# Redesigning a minibinder against phosphoribosyl-AMP cyclohydrolase

The target is phosphoribosyl-AMP cyclohydrolase.

Target sequence: MSPGNLPPFSDSKAPLRVFDLLKRSHDGLVPTIVQDADTHQILMFAWMNDEALRATLTTGQAHFFSRSRNALWHKGATSGHTQTVVEVRLDCDADVLLVRVRQLGGACHMGYRSCFFRTVAADGRVEIADLPVFQPETVYRPTKNFPP

Starting minibinder: GKYEGKEFKFLAKALGLKNLDELNKLLDKLKTPKEALKFLKNNKTFKKLSKPQQQIVMGMLQIIIEFTQAGKSPKKINKAVEKYYGPEVKKYVQ

Computed backbone of the complex, before any changes:
């Protein structure tokens, strides 16, 4: 298998091995860290259930479980801010996933490439540390100018 | 120069710079997003831009700084800026 890229699965047995190893929360969820494969910046934290991980592996596009919507979430399907999978890693206890991606646009609905755009100083002061890369109203409006 | 193309010409003009050489010197000094924000707050040309144009400038600077911090070559940074902002810049350079 070529390093640096994860092809879509066509072999149903490969996803079964990772699912045998995973240690899920009592809700069937696995914490997932998303990292920019080029810059190594941590982009976001989200949850995956088995459906989301399977969709991620088979499509090569990051999918998550949305607890607020109680549903599968294809990151960026509507906004175009998709995350193409380069590599998926499992932590030493098999209870956390690391998904390394090439991202279009931003991970954060507030307009930033990373959801971790604020710093916390030693004295507890919070400051915005990044520049926004898009305006949320131009992406999440119902009347966008490009077709779905 | 280090950076070139329509996107960087737009960025230089948007910041009130005369040419790409001035832009390249500025980008060598803007090491962090915080430094870039401070520069933009004091830049008269940037402050006169429309909100969409200001957003393009901020996004370009974020990409340039982030990829530079990750040790990416100017060639890769050119490609990233073109990919992320090429279509949007077209509205303002043609």
């Amino acid at each position: 298998m070529s390093p640096g890229n994860l092809p879509p699965f066509s072999d149903s047995k490969a996803p079964l091995r990772v699912f045998d190893l995973l240690k899920r929360s009592h809700d069937g969820l696995v914490p997932t860290i998303v990292q920019d494969a080029d810059t190594h910046q941590i982009l976001m934290f989200a949850w995956m259930n088995d459906e989301a991980l399977r969709a991620t592996l088979t499509t090569g596009q990051a999918h998550f479980f949305s607890r607020s919507r109680n549903a599968l979430w294809h990151k960026g399907a509507t906004s175009g801010h998709t995350q193409t999978v380069v590599e998926v890693r499992l932590d030493c206890d098999a209870d956390v996933l690391l998904v390394r991606v090439r991202q279009l646009g931003g991970a954060c609905h507030m307009g930033y490439r990373s959801c971790f755009f604020r710093t916390v100083a030693a004295d507890g002061r919070v400051e915005i540390a990044d520049l926004p890369v898009f305006q949320p109203e131009t992406v999440y409006r119902p009347t966008k100018n490009f077709p779905p | 120069g280090k950076y070139e193309g329509k996107e960087f010409k737009f960025l230089a003009k948007a910041l009130g710079l005369k040419n790409l050489d001035e832009l390249n010197k500025l980008l060598d000094k803007l090491k962090t997003p915080k430094e870039a924000l401070k520069f933009l707050k004091n830049n008269k040309t940037f402050k006169k831009l429309s909100k969409p144009q200001q957003q393009i400038v901020m996004g370009m600077l974020q990409i340039i700084i982030e990829f530079t911090q990750a040790g990416k070559s100017p060639k890769k940074i050119n490609k990233a800026v073109e990919k992320y902002y090429g279509p949007e810049v077209k509205k303002y350079v043609q």

All structures and binding changes described here are computed by a model, and none has been measured.

## Step 1: Q55W, M58D and A70N

In the starting design, our first parent, Gln55 lies against target Pro132, Phe134 and Gln135 and hydrogen-bonds to the Pro132 backbone. Binder Met58 also touches Pro132, while Ala70 meets target Thr39.

The calculation strongly disfavors the variant. It finds no reliable binding arrangement, so new contacts cannot be read. A charged aspartate against proline, or a bulky tryptophan, could be costly, but the replacements cannot be separated.

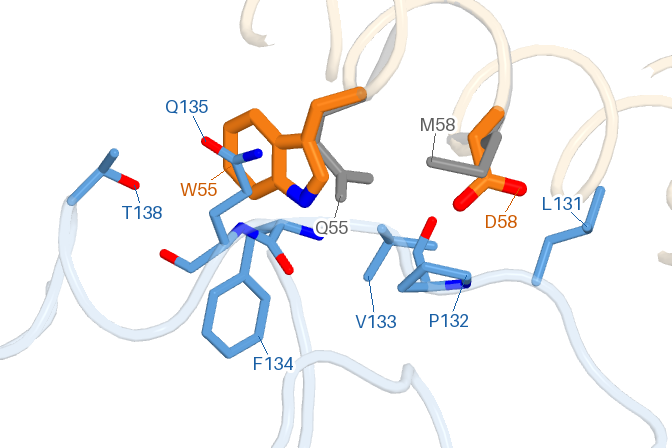
Q55W and M58D, laid onto the parent's pose near target Pro132, Phe134 and Gln135, with old side chains gray, new ones orange and target residues blue. Here and below, any dashes link polar atoms that lie close in one sampled model; the discussion ignores those that don't recur across predictions.

## Step 2: P87M

Pro87, in binder helix 6, has no lasting contact with the target.

Predicted binding is essentially unchanged, and the parent stays. Methionine makes no lasting contact either, which probably explains the indifference.

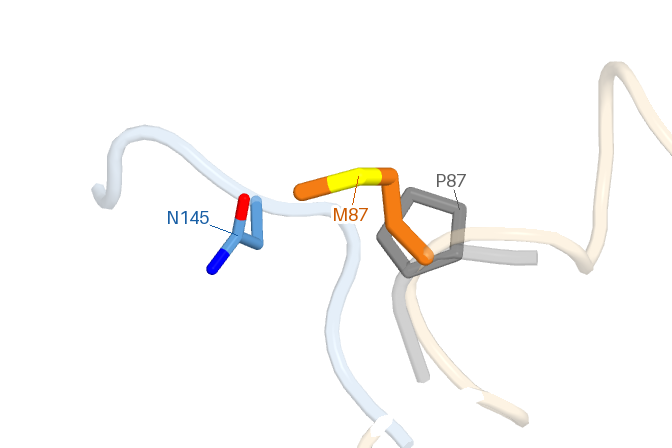
P87M, shown with target Asn145.

## Step 3: Q55F

This replacement puts an aromatic ring where Gln55, in binder helix 5, meets target Pro132, Phe134 and Gln135.

The variant is predicted to bind more tightly and becomes the parent. Phe55 keeps those neighbors and adds target Val133. The glutamine's hydrogen bond disappears, as do those from binder Tyr84 and Tyr85 to the target backbone. Covering this largely nonpolar loop with a ring seems to be worth more than those bonds.

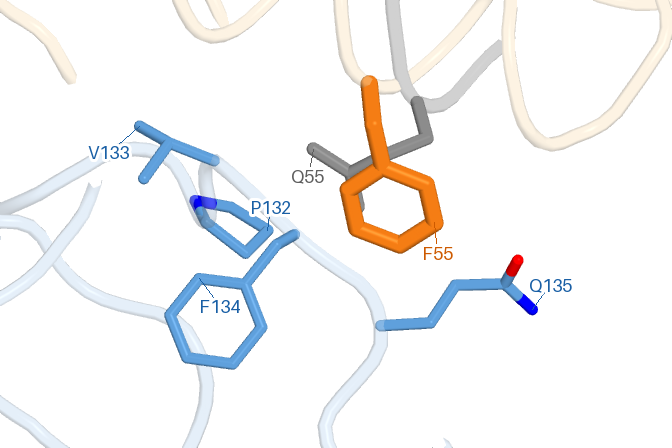
Q55F beside target Pro132, Val133, Phe134 and Gln135.

## Step 4: F55A, F67T and K83Q

Binder Phe55 covers the target loop from Pro132 to Gln135, and Phe67 rests against target Asp38 and Thr39. Binder Lys83 sits near another positive charge, target Arg102.

Predicted binding is much weaker, so the parent is kept. Ala55 only grazes Val133 and Phe134, Thr67 retains just Thr39, and Gln83 contacts Arg102. Binder Glu66 also loses its salt bridge to target Arg113. Removing two rings probably strips away useful buried surface, though neither loss is tested alone.

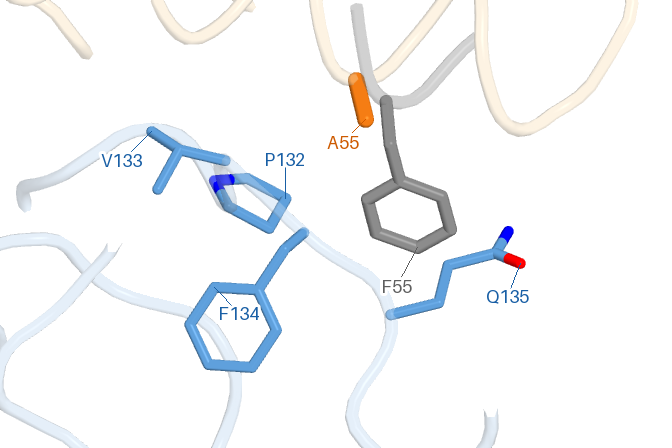
F55A beside target Pro132, Val133, Phe134 and Gln135.

## Step 5: K34D, Q62H and F67H

Binder Lys34 forms a salt bridge with target Glu127. The binder's Gln62 touches target Asp130, Leu131 and Val133 and hydrogen-bonds to the Leu131 backbone, while its Phe67 meets Asp38 and Thr39.

This combination is heavily disfavored by the calculation and dropped. No trustworthy complex emerges. Aspartate might repel Glu127, and histidine might not reproduce the glutamine's hydrogen bond, but these are guesses.

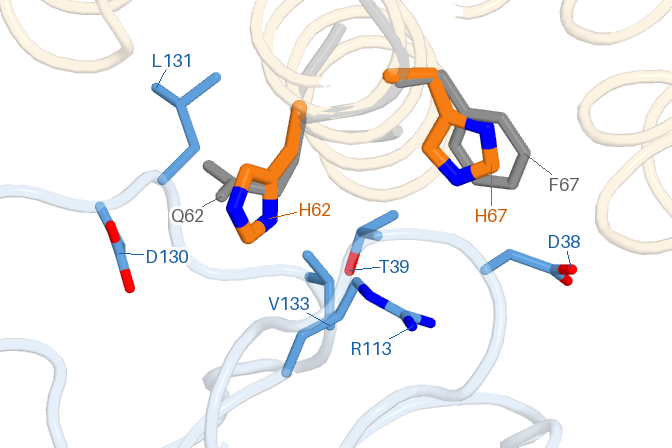
Q62H and F67H, laid onto the parent's pose near target Asp38, Thr39, Asp130, Leu131 and Val133.

## Step 6: P33G, E66R and Y84K

Binder Pro33 rests on target Ala129 and Asp130, and Tyr84 on target Leu104. Binder Glu66 touches target Thr39 and Gln41 and pairs with Arg113, although it lies near the negative Asp36.

The variant is predicted to bind more weakly and is set aside. Gly33 hardly reaches Ala129, and Lys84 has no stable partner. Arg66 forms a salt bridge with Asp130 in place of the Arg113 pairing, while binder Gln62 loses its backbone hydrogen bond. The new charge pair apparently cannot repay these combined losses.

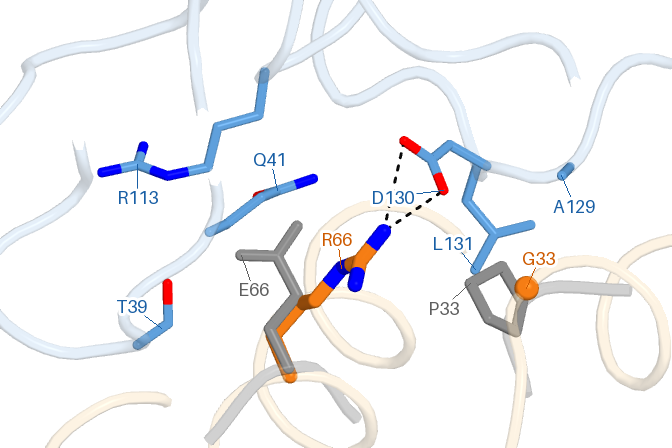
E66R and P33G with target Thr39, Gln41, Arg113, Ala129 and Asp130.

## Step 7: K34P, K51Q and K83Q

Three binder lysines change: Lys34 pairs with target Glu127, Lys51 brushes target Gln135, and Lys83 lies near target Arg102.

The calculation has no real preference, and the parent remains. Pro34 leans on target Ala129, Gln51 hydrogen-bonds to Gln135, and Gln83 skims Arg102. Unless gains and losses cancel, the Glu127 salt bridge is worth little. The result also suggests that K83Q was not the main trouble in step 4.

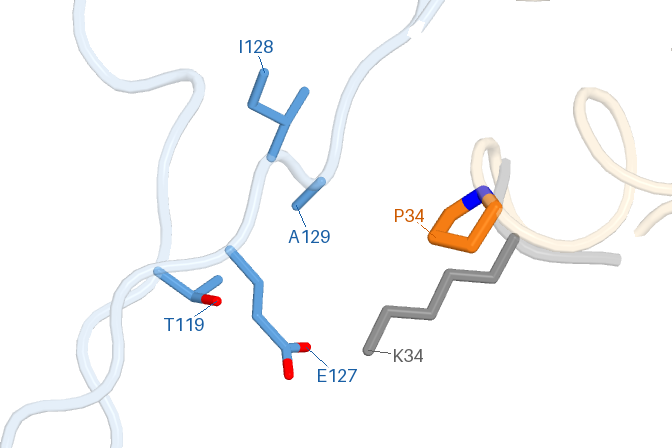
K34P near target Glu127 and Ala129.

## Step 8: K34R

Lys34, in binder helix 3, is salt-bridged to target Glu127, and arginine preserves its charge.

Binding is predicted to stay about the same, so Lys34 is retained. Arg34 keeps the bridge and adds a hydrogen bond to target Thr119. Such bonds may gain little because they replace similar bonds to water.

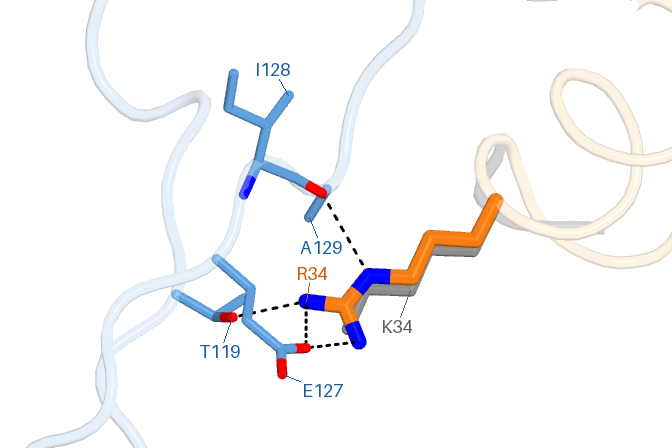
K34R with target Thr119 and Glu127.

## Step 9: M58Q

Binder Met58 lies against target Leu131 and Pro132.

The replacement is neutral in the calculation and is not carried forward. Gln58 holds both contacts and hydrogen-bonds to the Pro132 backbone. That bond may offset the cost of placing a polar group on a nonpolar surface.

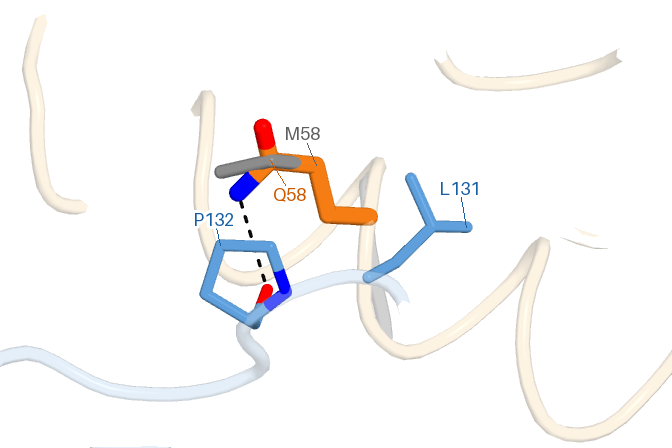
M58Q beside target Leu131 and Pro132.

## Step 10: K51Y, L61A and K72R

Binder Lys51 and Leu61 make only glancing contact with target Gln135 and Leu131, respectively. Lys72, in a binder loop, touches target Asp38 and hydrogen-bonds to its backbone.

The calculation disfavors this set, leaving the parent in place. Tyr51 settles against Gln135, Ala61 still grazes Leu131, and Arg72 repeats the lysine's interactions. These contacts do not explain the decline.

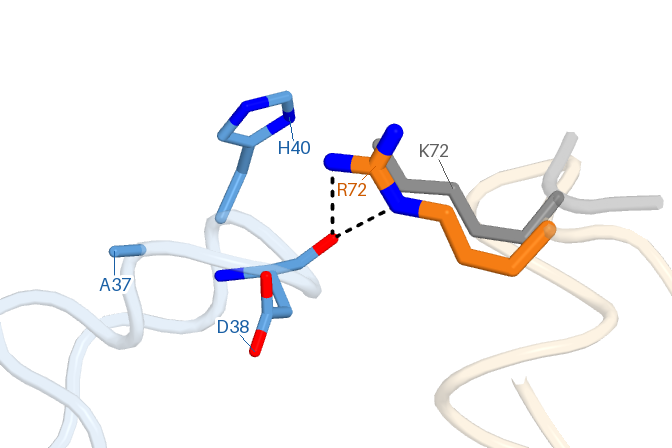
K72R near target Ala37, Asp38 and His40.

## Step 11: L37I, K72L and A80M

Binder Leu37 rests on target Leu131, Lys72 bonds to the backbone of target Asp38, and Ala80 has no lasting target contact.

Together the replacements are favored by the calculation, and all three enter the new parent. Ile37 keeps Leu131, Leu72 only brushes Asp38, and Met80 finds no steady partner.

The gains appear elsewhere. Binder Gly59 makes a backbone-to-backbone hydrogen bond with target Pro132, Phe67 reaches target Arg113, and Tyr84 bonds to the backbone of target Gln103, although Phe55 loses target Val133. The binder may sit better overall, but no single replacement can take the credit.

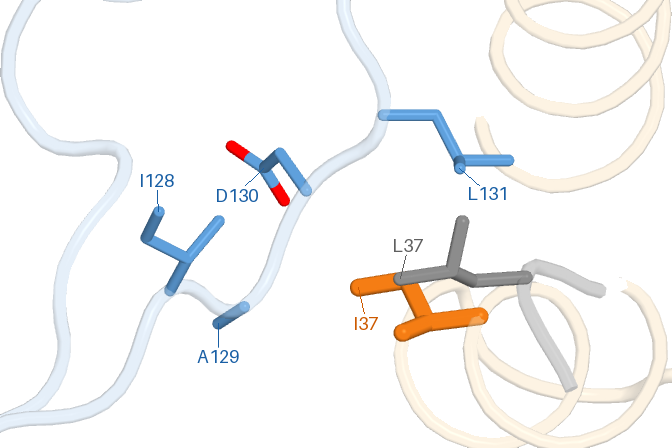
L37I beside target Ala129, Asp130 and Leu131.

## Step 12: K83E, P87M and E88M

All three positions lie in binder helix 6. Lys83 now just grazes target Leu104, while Pro87 and Glu88 have no steady target contacts.

Tighter binding is predicted, making this variant the parent. The binder shifts: Glu83 forms a salt bridge with target Arg102, Met87 lies against target Gly80, His81 and Leu104, and Met88 meets target Phe134. Flexible nonpolar side chains plausibly extend the buried surface. P87M alone made no difference in step 2, so any benefit seems to depend on the accompanying or intervening replacements.

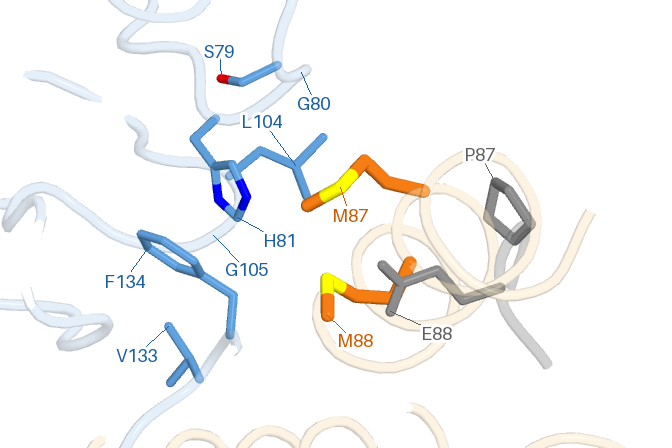
P87M and E88M near target Gly80, His81, Leu104 and Phe134, with the old binder laid onto the new pose.

## Step 13: E66N, E83H and M87L

Binder Glu66 and Glu83 pair with target Arg113 and Arg102, respectively. Binder Met87 covers target Gly80, His81 and Leu104.

The variant is predicted to bind far more weakly, and the parent stands. Both salt bridges vanish: Asn66 hydrogen-bonds to target Gln41, and His83 merely brushes Leu104. Leu87 keeps Gly80 and Leu104 but misses His81. Lost charge pairing and the shorter reach of leucine may both contribute.

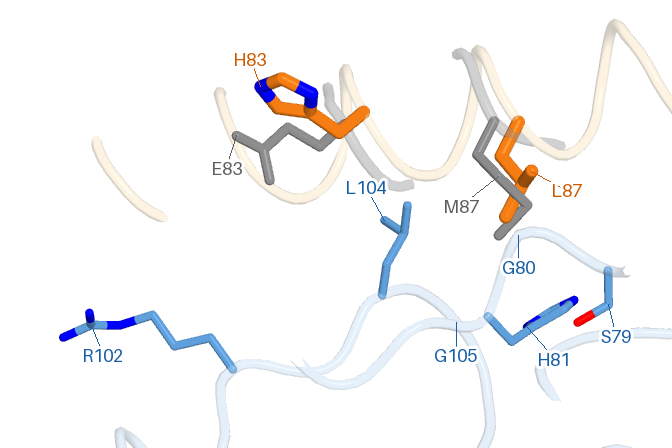
M87L and E83H with target Gly80, His81, Arg102 and Leu104.

## Step 14: L40I, F55V and F67L

Binder Leu40 skims target Leu131. The binder's Phe55 covers target Pro132, Phe134 and Gln135, and its Phe67 lies on Thr39 and Arg113.

The calculation disfavors this trio by a wide margin, and it is discarded. Ile40 behaves like the leucine, but Val55 keeps only Phe134 and Leu67 scarcely reaches Thr39. As in step 4, both rings go together. Nonpolar character alone seems insufficient, with size and shape likely to matter too.

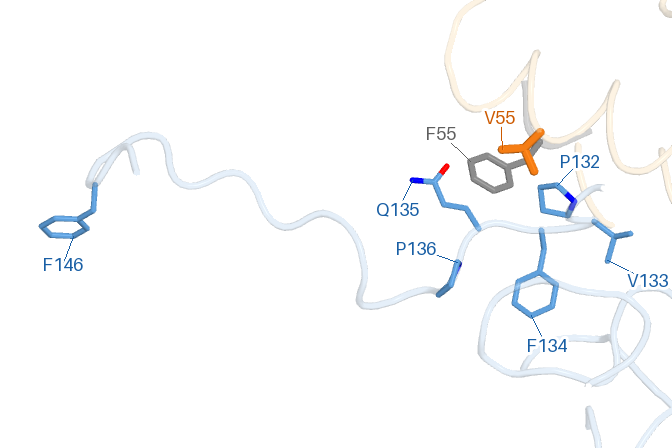
F55V near target Pro132, Phe134 and Gln135.

## Step 15: F55M, L72Q and M88Q

Binder Phe55 sits on target Pro132, Phe134 and Gln135. Binder Leu72 touches target Asp38, and Met88 shares Phe134 with Phe55.

Weaker binding is predicted, so nothing is carried forward. In a shifted pose, Met55 still spans the loop and Gln72 hydrogen-bonds to the Asp38 backbone, but Gln88 loses Phe134. Binder Met87 also leaves target Leu104, and Tyr84 loses a hydrogen bond to the backbone of target Val133. A looser helix 6 is a plausible cause, though losing the ring at 55 may matter too.

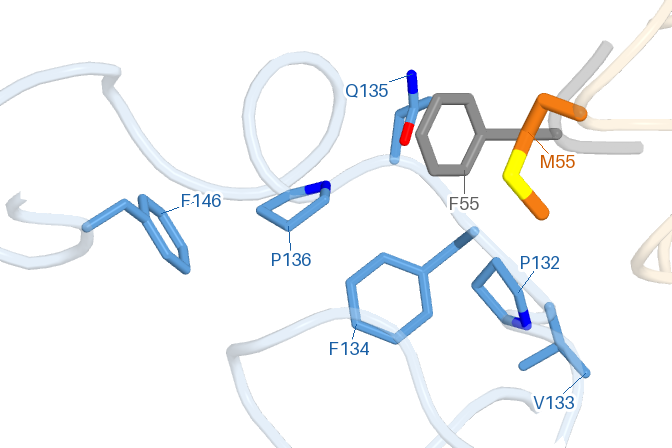
F55M beside target Pro132, Val133, Phe134 and Gln135.

## Step 16: K34N, E66A and M87Q

Binder Lys34 now only brushes target Glu127. The binder's Glu66 pairs with target Arg113, and its Met87 contacts Gly80, His81 and Leu104.

This variant is strongly disfavored by the calculation and left behind. The pose moves, with Asn34 grazing target Ile128 and Ala129, Ala66 grazing target Thr39, and Gln87 making no stable contact. Binder Met88 loses target Phe134 as well. Since position 34 has tolerated other changes, the lost salt bridge and nonpolar contacts are the likelier causes.

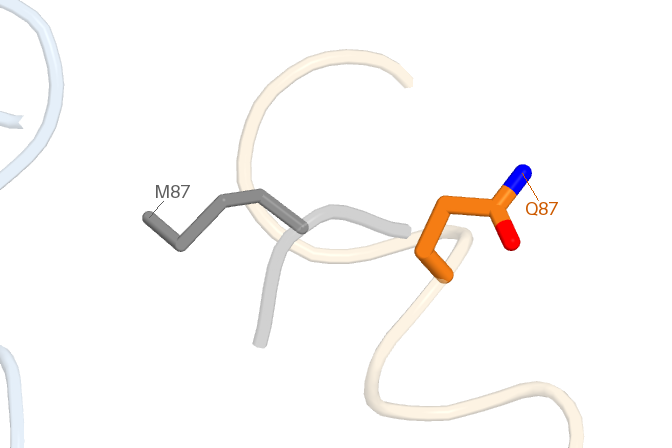
M87Q, with the old binder laid onto the new pose and no target residue close enough to be drawn.

## Step 17: E83D

Binder Glu83 forms a salt bridge with target Arg102. Aspartate keeps the charge on a shorter side chain.

Predicted binding hardly changes, and Glu83 stays. Asp83 loses the bridge and only skims target Leu104. The bridge therefore seems dispensable, which points toward positions 66 and 87 as the source of the decline in step 13.

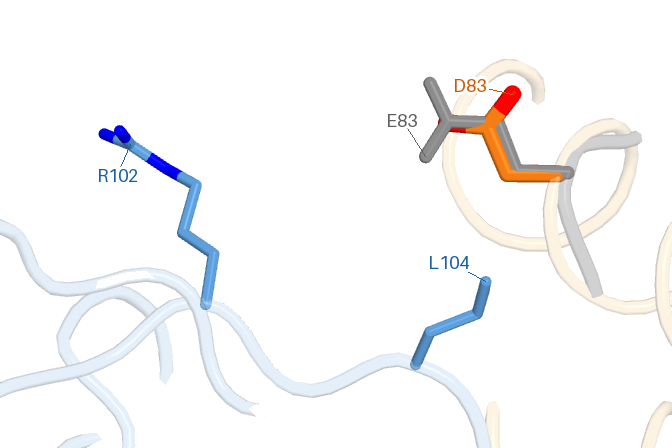
E83D with target Arg102 and Leu104.

## The final design

The best design is the parent from step 12, carrying L37I, Q55F, K72L, A80M, K83E, P87M and E88M. It is predicted to bind far more tightly than the starting design, with a confidently modelled interface.

Final sequence: GKYEGKEFKFLAKALGLKNLDELNKLLDKLKTPKEAIKFLKNNKTFKKLSKPQQFIVMGMLQIIIEFTQAGLSPKKINKMVEEYYGMMVKKYVQ

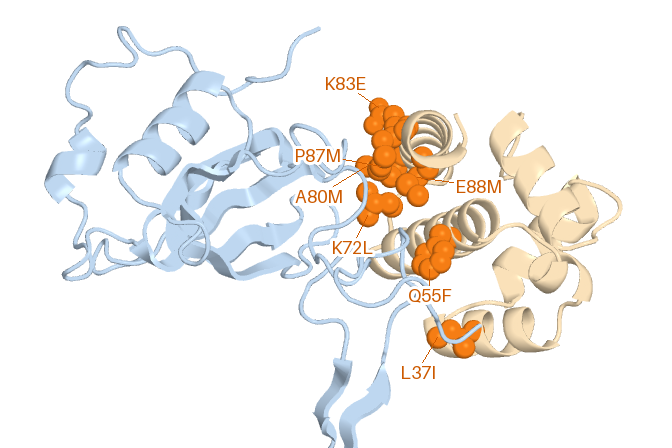
The final complex, with the target pale blue, the binder pale orange and side chains that differ from the start as orange spheres.

## What this target wants from a binder

The predictions favor broad nonpolar coverage of the target loop from Leu131 to Gln135. Phenylalanine at binder position 55 has the clearest support, being the only replacement favored on its own. Beside it, binder Ile37 and Met58 cover target Leu131, while Gly59 and Gln62 hydrogen-bond to the loop's backbone. Glutamine also serves at 58.

Around target Thr39 and Arg113, the calculation appears to favor an aromatic ring at binder position 67 and glutamate at 66. In helix 6, it favors long nonpolar side chains at 87 and 88, reaching target His81, Leu104 and Phe134, with Tyr84 alongside. These preferences are less certain because they rest on grouped replacements.

Binder positions 34 and 83 tolerate some variety, and their salt bridges seem to add little to predicted binding. The changes to avoid are those that recur in disfavored variants: shrinking the rings at 55 and 67, removing the negative charge at 66, and putting polar side chains at 87 or 88.